# A helical minibinder against ribosomal protein uS17

The target was uS17, a protein of the small ribosomal subunit, from a Parcubacteria group bacterium. The site lay mostly on its β-strands, where hydrophobic side chains sit among charged ones, and extended into a loop.

Target sequence: MRTLIGTIVSNRMQKTVVVRVDRLERHPKYRKYFRASRKLKAHAQDAAACGIGDVVKIAETRPLSKQKRWRVVEVVRRAPRDVEVEETAVESVDQAS

Starting binder sequence: DREVIEELLDMLEYLREIAREEGRLSPSSIALLFQILMELRDVVRRMVPDEEDRRRLMRRIDRIERRLERAYDYEDYNEIFEGMFEILDELRRQ

Predicted complex (target, then binder):
Amino acid sequence: MRTLIGTIVSNRMQKTVVVRVDRLERHPKYRKYFRASRKLKAHAQDAAACGIGDVVKIAETRPLSKQKRWRVVEVVRRAPRDVEVEETAVESVDQAS
Amino acid sequence: DREVIEELLDMLEYLREIAREEGRLSPSSIALLFQILMELRDVVRRMVPDEEDRRRLMRRIDRIERRLERAYDYEDYNEIFEGMFEILDELRRQ
């Protein structure tokens, strides 16, 4: 069973999160590393509980759909968040596009 | 393998340099540190034949991982980097 660690970049779908998995590639002659990333869809029982920026462990599973071959096993670190509930009058801001 | 150890050391140094320059680590960099810890566990399983030494090293890795789960300041990250370098150096001596 193959596992990867990545960060949540979308939790807008039901029972599915989008996880960005980064990987460092080393140039053979320079010390400079290049970041390569992939976005993977992973099943999450409660996708809304996975916050954007959270670090998660995902495991390879049988294909659940054409593009969903991973599932969230664990949230290993939650992103810092600020709770700003002292002024709740801005909840209707989304009416304008 | 010895090539894997060298690769992990290089990746750690790269991430440490970024942390020093920025004074923090991005969530992407933190995810990479967790990935390195996973690979370190695999290396310990393959390269350390003595069961007691293997368990001792795994407990050290577990402690580092717990610190990383809760770390938010650069000084915490520096201790994490130092712990990981120490384990890799120890493996390289074998």
């Amino acid at each position: 069973m193959r596992t990867l660690i990545g960060t949540i970049v979308s939790n807008r779908m039901q029972k599915t999160v989008v996880v960005r998995v980064d990987r460092l590639e080393r140039h053979p002659k320079y010390r400079k590393y290049f970041r390569a990333s992939r976005k993977l869809k992973a099943h999450a029982q409660d996708a809304a509980a996975c916050g954007i920026g959270d670090v998660v462990k995902i495991a390879e599973t049988r294909p659940l759909s054409k593009q969903k071959r991973w599932r969230v096993v664990e949230v290993v670190r939650r992103a810092p968040r600020d709770v700003e509930v002292e002024e709740t009058a801005v909840e209707s801001v989304d009416q304008a596009s | 393998d010895r090539e894997v150890i060298e690769e992990l050391l290089d990746m750690l140094e790269y991430l440490r340099e970024i942390a020093r320059e920025e004074g923090r680590l991005s969530p992407s960099s933190i995810a990479l540190l967790f990935q390195i810890l996973m690979e370190l566990r695999d290396v310990v399983r393959r390269m350390v034949p003595d069961e007691e030494d293997r368990r001792r090293l795994m407990r050290r890795i577990d402690r580092i991982e717990r610190r990383l789960e809760r770390a938010y300041d650069y000084e915490d990250y520096n201790e994490i980097f130092e712990g990981m370098f120490e384990i890799l150096d120890e493996l390289r001596r074998q």

The binder's helix 1 lay against target L24 and Y33, while helix 2 crossed target I5, D22 and V55. The end of helix 3, the following loop and helix 4 gathered around target R77.

All structures and binding effects here came from computation rather than experiment. Each candidate carried one or more binder mutations and was compared with the reference, the best design up to that point.

## The edges of the interface

E69A changed a helix 3 glutamate that sat close to target E74. Computed binding went up, and this candidate became the reference. The alanine only grazed target V76 and R77, so the gain probably came from relieving repulsion between like charges.

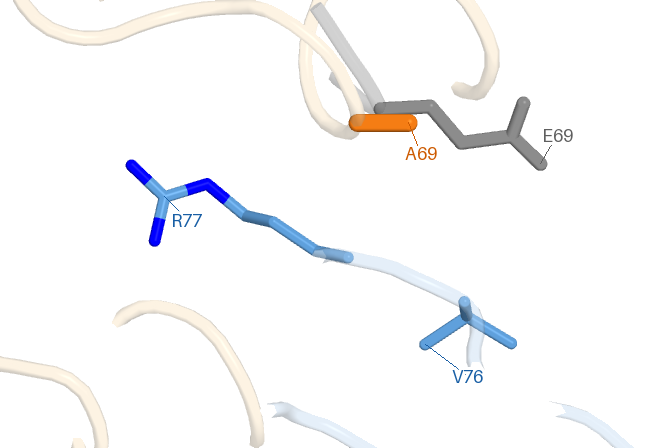
E69A beside target V76 and R77, with the old side chain in gray, the new one in orange and target residues in blue. In every panel, a dashed line is a polar contact in that particular model; the text goes by what most predictions agree on, which may be fewer bonds.

E6S altered a helix 1 residue with no lasting target contact. It was predicted to be tolerated, and the reference stayed. Serine made no steady contact either, which likely explains the indifference.

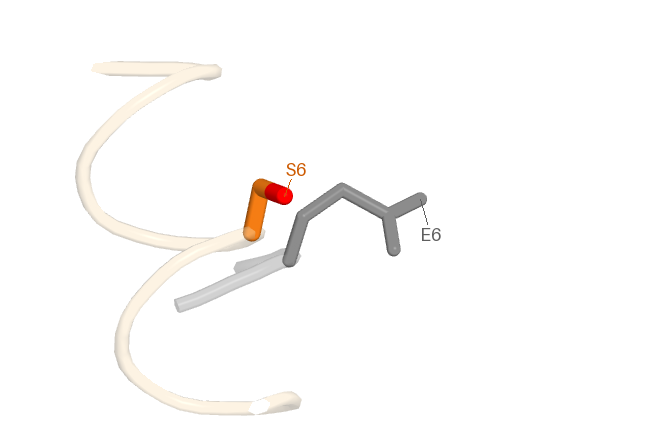
E6S, with no target residue near enough to be drawn.

S29W replaced a helix 2 serine that hydrogen-bonded to target R35. Computed binding held level, and the mutation was not kept. Tryptophan lay against R35 instead, perhaps offsetting the loss of that bond and of others to target D22 and R77.

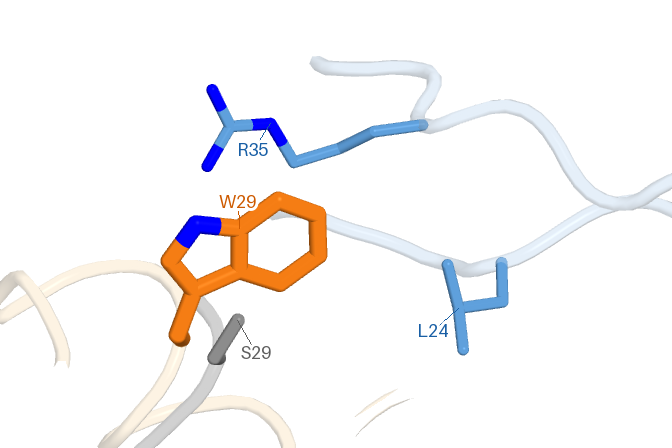
S29W with target L24 and R35.

## Helix 2 and the loop after helix 3

In S29Q+M38H+A69Q+A71D, the original serine bonded to target R35, M38 of helix 2 rested on target I5, A69 grazed target V76 and R77, and A71 in the loop made a backbone hydrogen bond to R77. The predicted effect was strongly negative. Q29 found no steady partner, H38 only brushed the target, and D71 lost the backbone bond. Polar replacements apparently gave up contacts without supplying new ones.

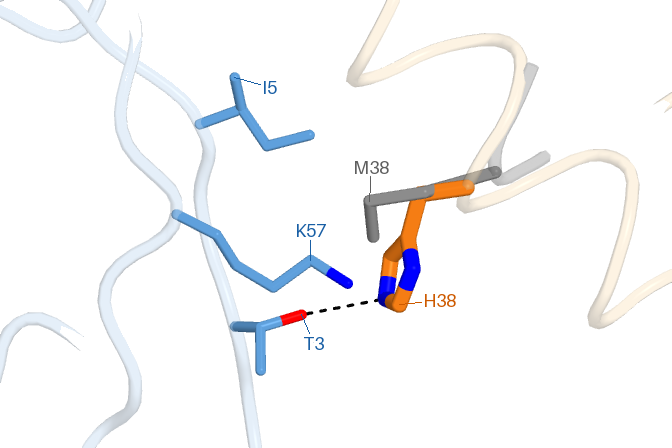
M38H with target T3, I5 and K57.

M11F+S26P+A71E+Y72D changed helix 1's M11, which lay on target L24 and Y33, and three loop residues. S26 brushed target R35, A71 bonded to target R77, and Y72 covered target R77 and P80 while bonding to the target's R78 backbone. Computed binding went down sharply. F11 kept methionine's partners and D72 formed a salt bridge with R77, but P26 made no steady contact and E71 lost its backbone bond. The added charge pairing seemingly could not replace the loop's close fit.

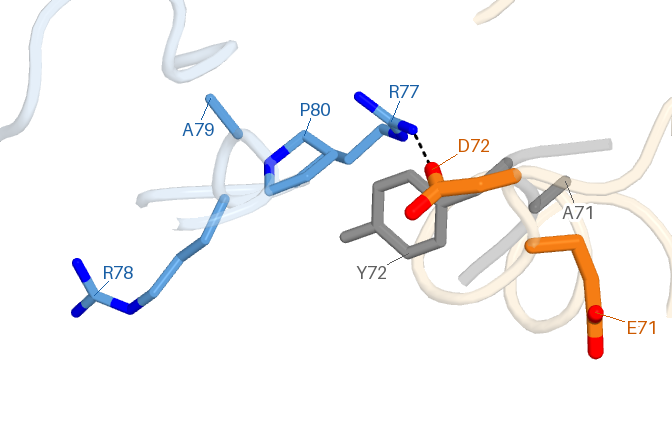
Y72D and A71E with target R77, R78, A79 and P80.

## The faces of helices 1 and 2

D10W+L32F+F34L+L68Q touched three helices. D10 of helix 1 paired with target R26 and lay on target Y33. On helix 2, L32 covered target D22, R23 and L24, and F34 covered target I5, V55, V76 and R77. L68 of helix 3 made a backbone bond to R77. The set was predicted to be very damaging. F32 kept its partners and Q68 added a bond to R77, but W10 lost the salt bridge and L34 reached only I5 and V76. Either loss could have contributed.

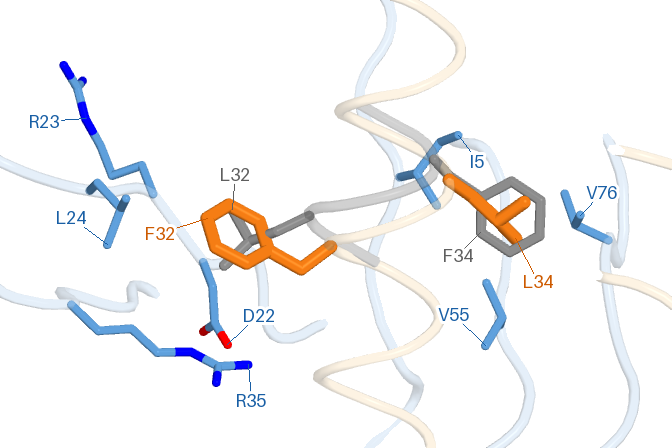
L32F and F34L with target I5, D22, R23, L24, R35, V55 and V76.

Y14R+I18A+S29A+L68T removed helix 1's Y14 from target L24 and Y33, along with I18's light touch on target R35 and the bonds from S29 to R35 and L68 to target R77. It was predicted to diminish binding greatly. R14 merely skimmed target R31, T68 skimmed R77, and neither alanine held a contact. Binder M11 and L15 also lost packing, suggesting that helix 1 had loosened.

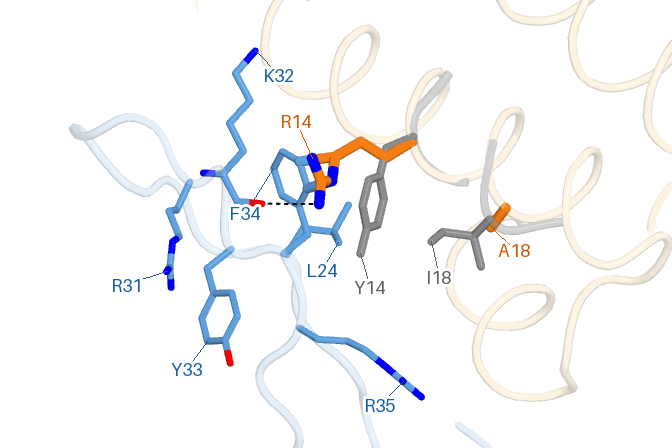
Y14R and I18A with target L24, R31, K32, Y33, F34 and R35.

S28T+L32Q+F34W+L68R altered S28 of helix 2, which hydrogen-bonded to target D22 and R35, together with the packing residues L32 and F34 and the backbone-bonded L68. Computed binding fell steeply. The binder could not be placed reliably, so no new contacts could be read. Disturbing several helix 2 contacts at once may have been too much.

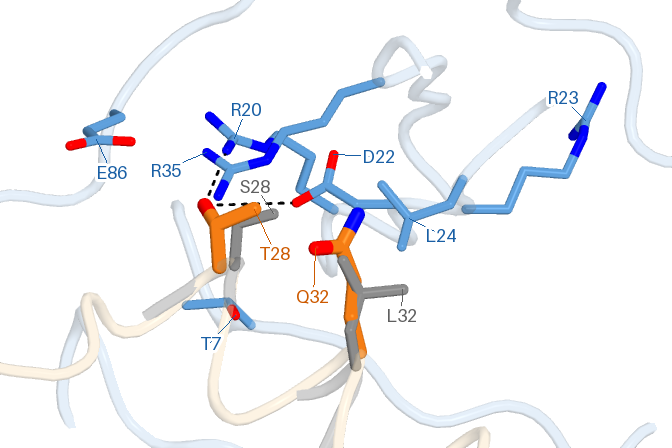
L32Q and S28T with target T7, R20, D22, R23, L24, R35 and E86.

Q35I replaced a helix 2 glutamine that bonded to the backbone of target I5 and D22. The predicted effect was neutral, leaving the reference in place. Isoleucine settled against I5, so hydrophobic contact could apparently stand in for those bonds.

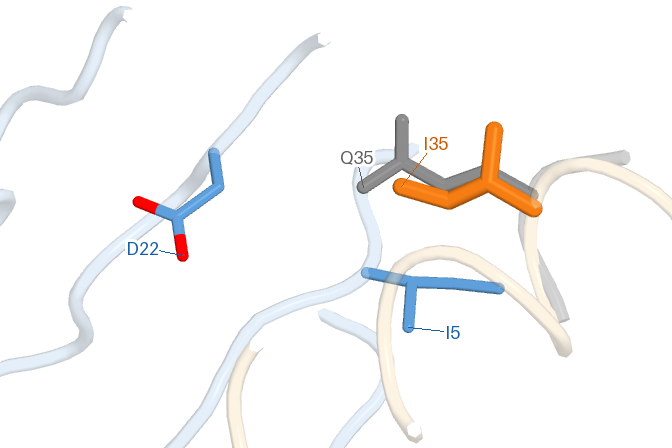
Q35I with target I5 and D22.

Y14R+I30V+F34I+A69L changed Y14 on target L24 and Y33, helix 2's I30 on target R77, F34 on the patch around target V55, and the lightly engaged A69. Computed binding went down. R14 held Y33 but not L24, V30 stayed on R77, and L69 reached target V76. I34 retained only target I5, and binder L68 and Y77 lost their bonds to R77. Reduced aromatic coverage was a plausible cause.

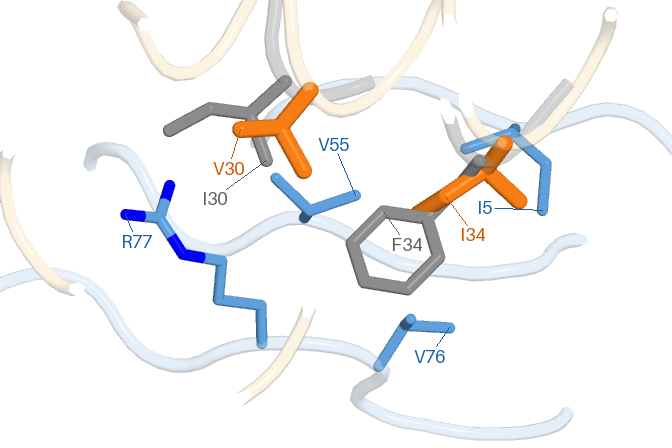
F34I and I30V with target I5, V55, V76 and R77.

## The polar contacts and their neighbors

Y72L exchanged the loop tyrosine that lay on target R77 and P80 and bonded to the target's R78 backbone. It was predicted to be tolerated but was not adopted. Leucine kept only the P80 contact, suggesting that the ring and its hydroxyl were dispensable.

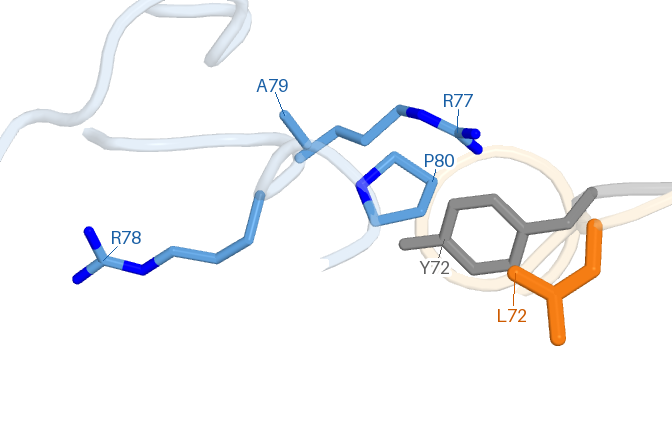
Y72L with target R77, R78, A79 and P80.

Y14R+S28N+S29D+Q35E replaced Y14, on target L24 and Y33, and the helix 2 residues that bonded to target D22, R35 and I5. The predicted effect was negative. N28 shifted toward target T7 and R20, D29 formed a salt bridge with R35, and E35 kept the I5 backbone bond, while R14 hardly reached Y33. The new polar contacts may not have repaid the lost tyrosine packing.

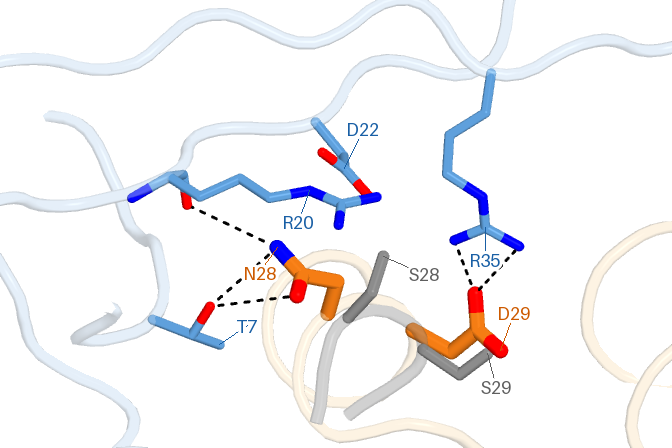
S28N and S29D with target T7, R20, D22 and R35.

S26N+A31L+L32E+F34Y changed S26 near target R35, helix 2's A31 on target G6, and the packing pair L32 and F34. The combination was predicted to be severely damaging. No trustworthy binding arrangement emerged. Leucine might have crowded G6, and glutamate might have repelled target D22, but neither idea was tested alone.

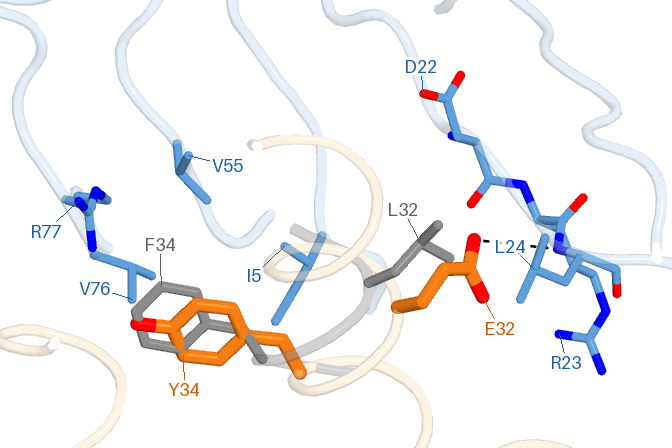
L32E and F34Y with target I5, D22, R23, L24, V55, V76 and R77.

Y14L+P27N+L68D+A71G altered Y14 on target L24 and Y33, P27 at the start of helix 2 on target T7, and both residues with backbone bonds to target R77. Computed binding went far down. N27 bonded to the backbone of target G53, but L14 kept only Y33, and D68 and G71 lost steady contact. Backbone bonds depend on local shape, which aspartate and flexible glycine may have disturbed.

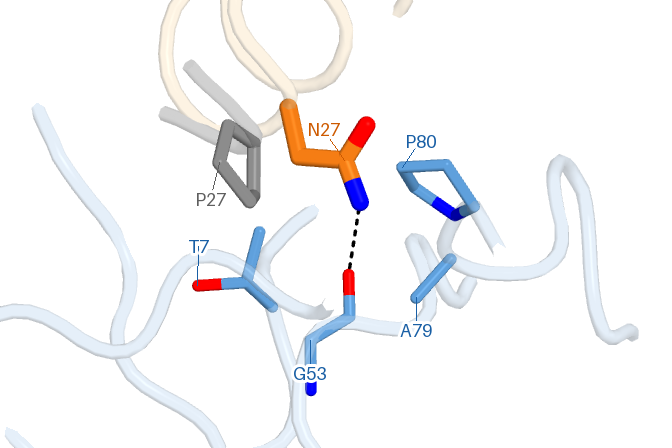
P27N with target T7, G53, A79 and P80.

E7D+S29D+F34W+Q35R changed helix 1's E7, which brushed target Y33, plus S29 on target R35, F34 on its hydrophobic patch and Q35 on the target backbone. It was predicted to diminish binding markedly. D7 made no steady contact, and although D29 paired with the target's R35, W34 lost target V55 and the new arginine only grazed target I5 and R23. The bulkier residues may have unseated helix 2.

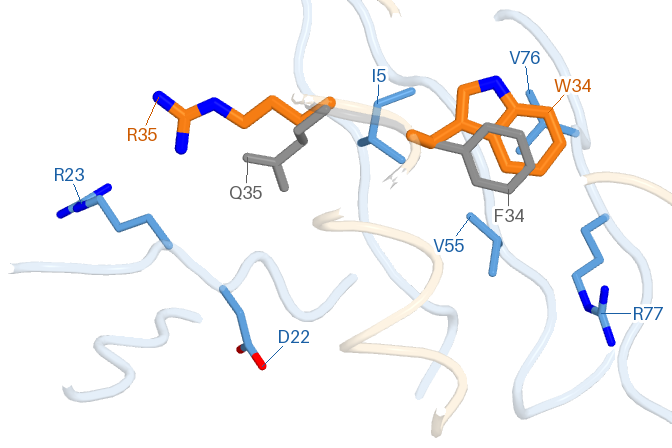
F34W and Q35R with target I5, D22, R23, V55, V76 and R77.

## Along the first two helices

A19L+P27Q+L32M+M38L changed helix 1's A19, which had no steady contact, P27 on target T7, L32 on target D22, R23 and L24, and M38 on target I5. The set was predicted to boost binding, and it became the reference. L19 remained unengaged, while M32 and L38 kept their predecessors' partners. Q27 bonded to target R77 and the backbone of target G53 and R78, and nestled against G53, V55 and A79. Glutamine's reach and its amide, both donor and acceptor, offered the likeliest explanation, though no candidate isolated it.

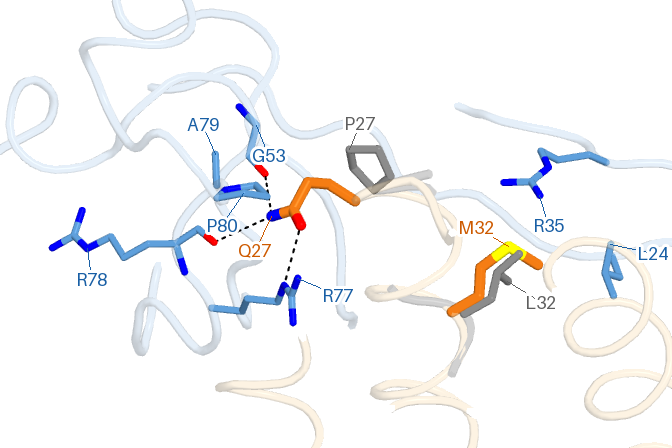
P27Q and L32M with target L24, R35, G53, R77, R78, A79 and P80.

M11E+S28D+L68F+Y77H replaced M11 on target L24, S28 bonded to target D22 and R35, and two partners of target R77: L68 and helix 4's Y77. The predicted effect was heavily negative. E11 still packed and F68 kept the backbone bond, but H77 lost its hydrogen bond. D28 bonded to target T7 and paired with target R20, yet sat near the acidic D22, while binder E65 approached target E74. These like-charge encounters may have outweighed the gains.

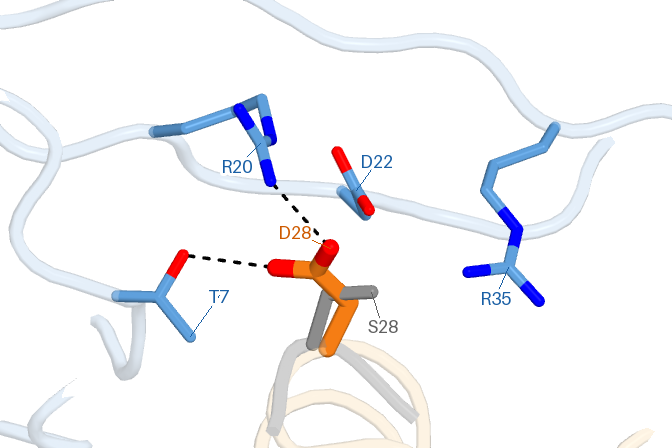
S28D with target T7, R20, D22 and R35.

S29V+Q35D+A69M+A71L changed S29 on target R35, Q35 on target I5, and the two alanines beside target R77. Computed binding dropped a long way. M69 and L71 behaved much like the alanines, but V29 disengaged and the shorter D35 scarcely reached I5. Binder Q27 also lost some packing, so a weakened hold along helix 2 seemed likely.

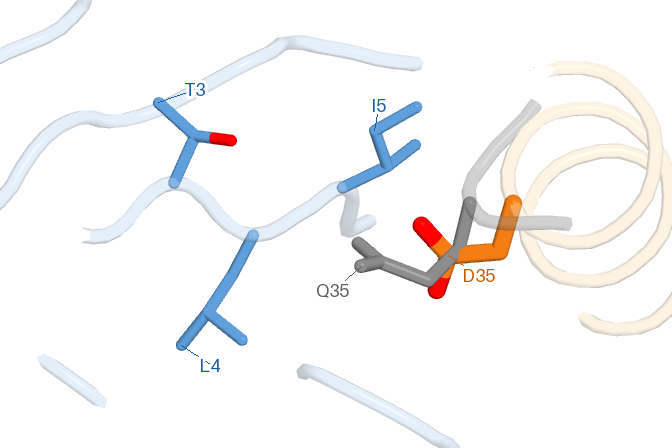
Q35D with target T3, L4 and I5.

M11I swapped the helix 1 methionine resting on target L24. Computed binding was essentially unchanged, and the reference stood. Isoleucine also rested on L24, apparently doing the same hydrophobic job.

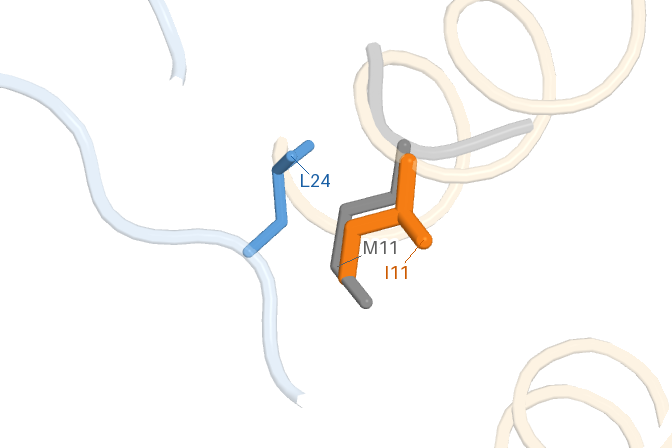
M11I with target L24.

## The interface as a whole

The best design carried A19L+P27Q+L32M+M38L+E69A. Its computed binding was far above that of the start, and its interface was predicted with confidence.

Final binder sequence: DREVIEELLDMLEYLREILREEGRLSQSSIAMLFQILLELRDVVRRMVPDEEDRRRLMRRIDRIERRLARAYDYEDYNEIFEGMFEILDELRRQ

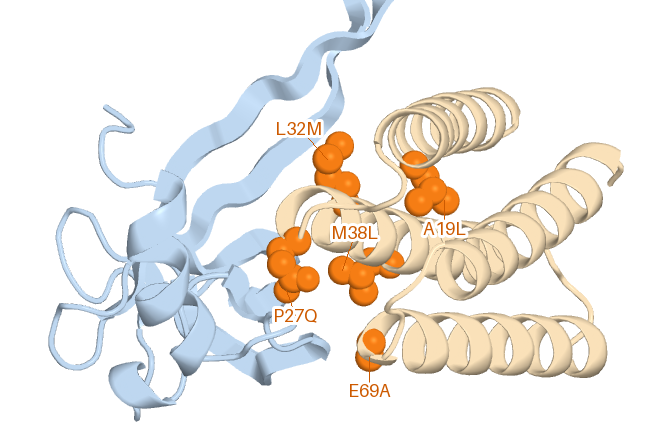
The final complex, with the target in pale blue, the binder in pale orange and side chains that differ from the start as orange spheres.

The predictions favored a binder anchored by helix 2. That meant phenylalanine at 34 over target I5, V55, V76 and R77, a small residue at 31 against target G6, and leucine or methionine at 32 and 38. Glutamine at 27 reached the target backbone, and serine at 28 bridged target D22 and R35. On helix 1, they favored tyrosine at 14 over target L24 and Y33, with methionine or isoleucine at 11. Around target R77, they favored preserving the bonds from binder L68, A71 and Y77, with alanine at 69.

Binder positions 6, 29, 35 and 72 each tolerated the single substitution tried, whereas every candidate that changed Y14, S28, F34 or L68 had lower computed binding. Those changes always came in groups, so their individual importance remained an inference. The predictions argued against placing acidic side chains near target E74, and probably D22, and against giving up close packing or backbone bonds for a salt bridge.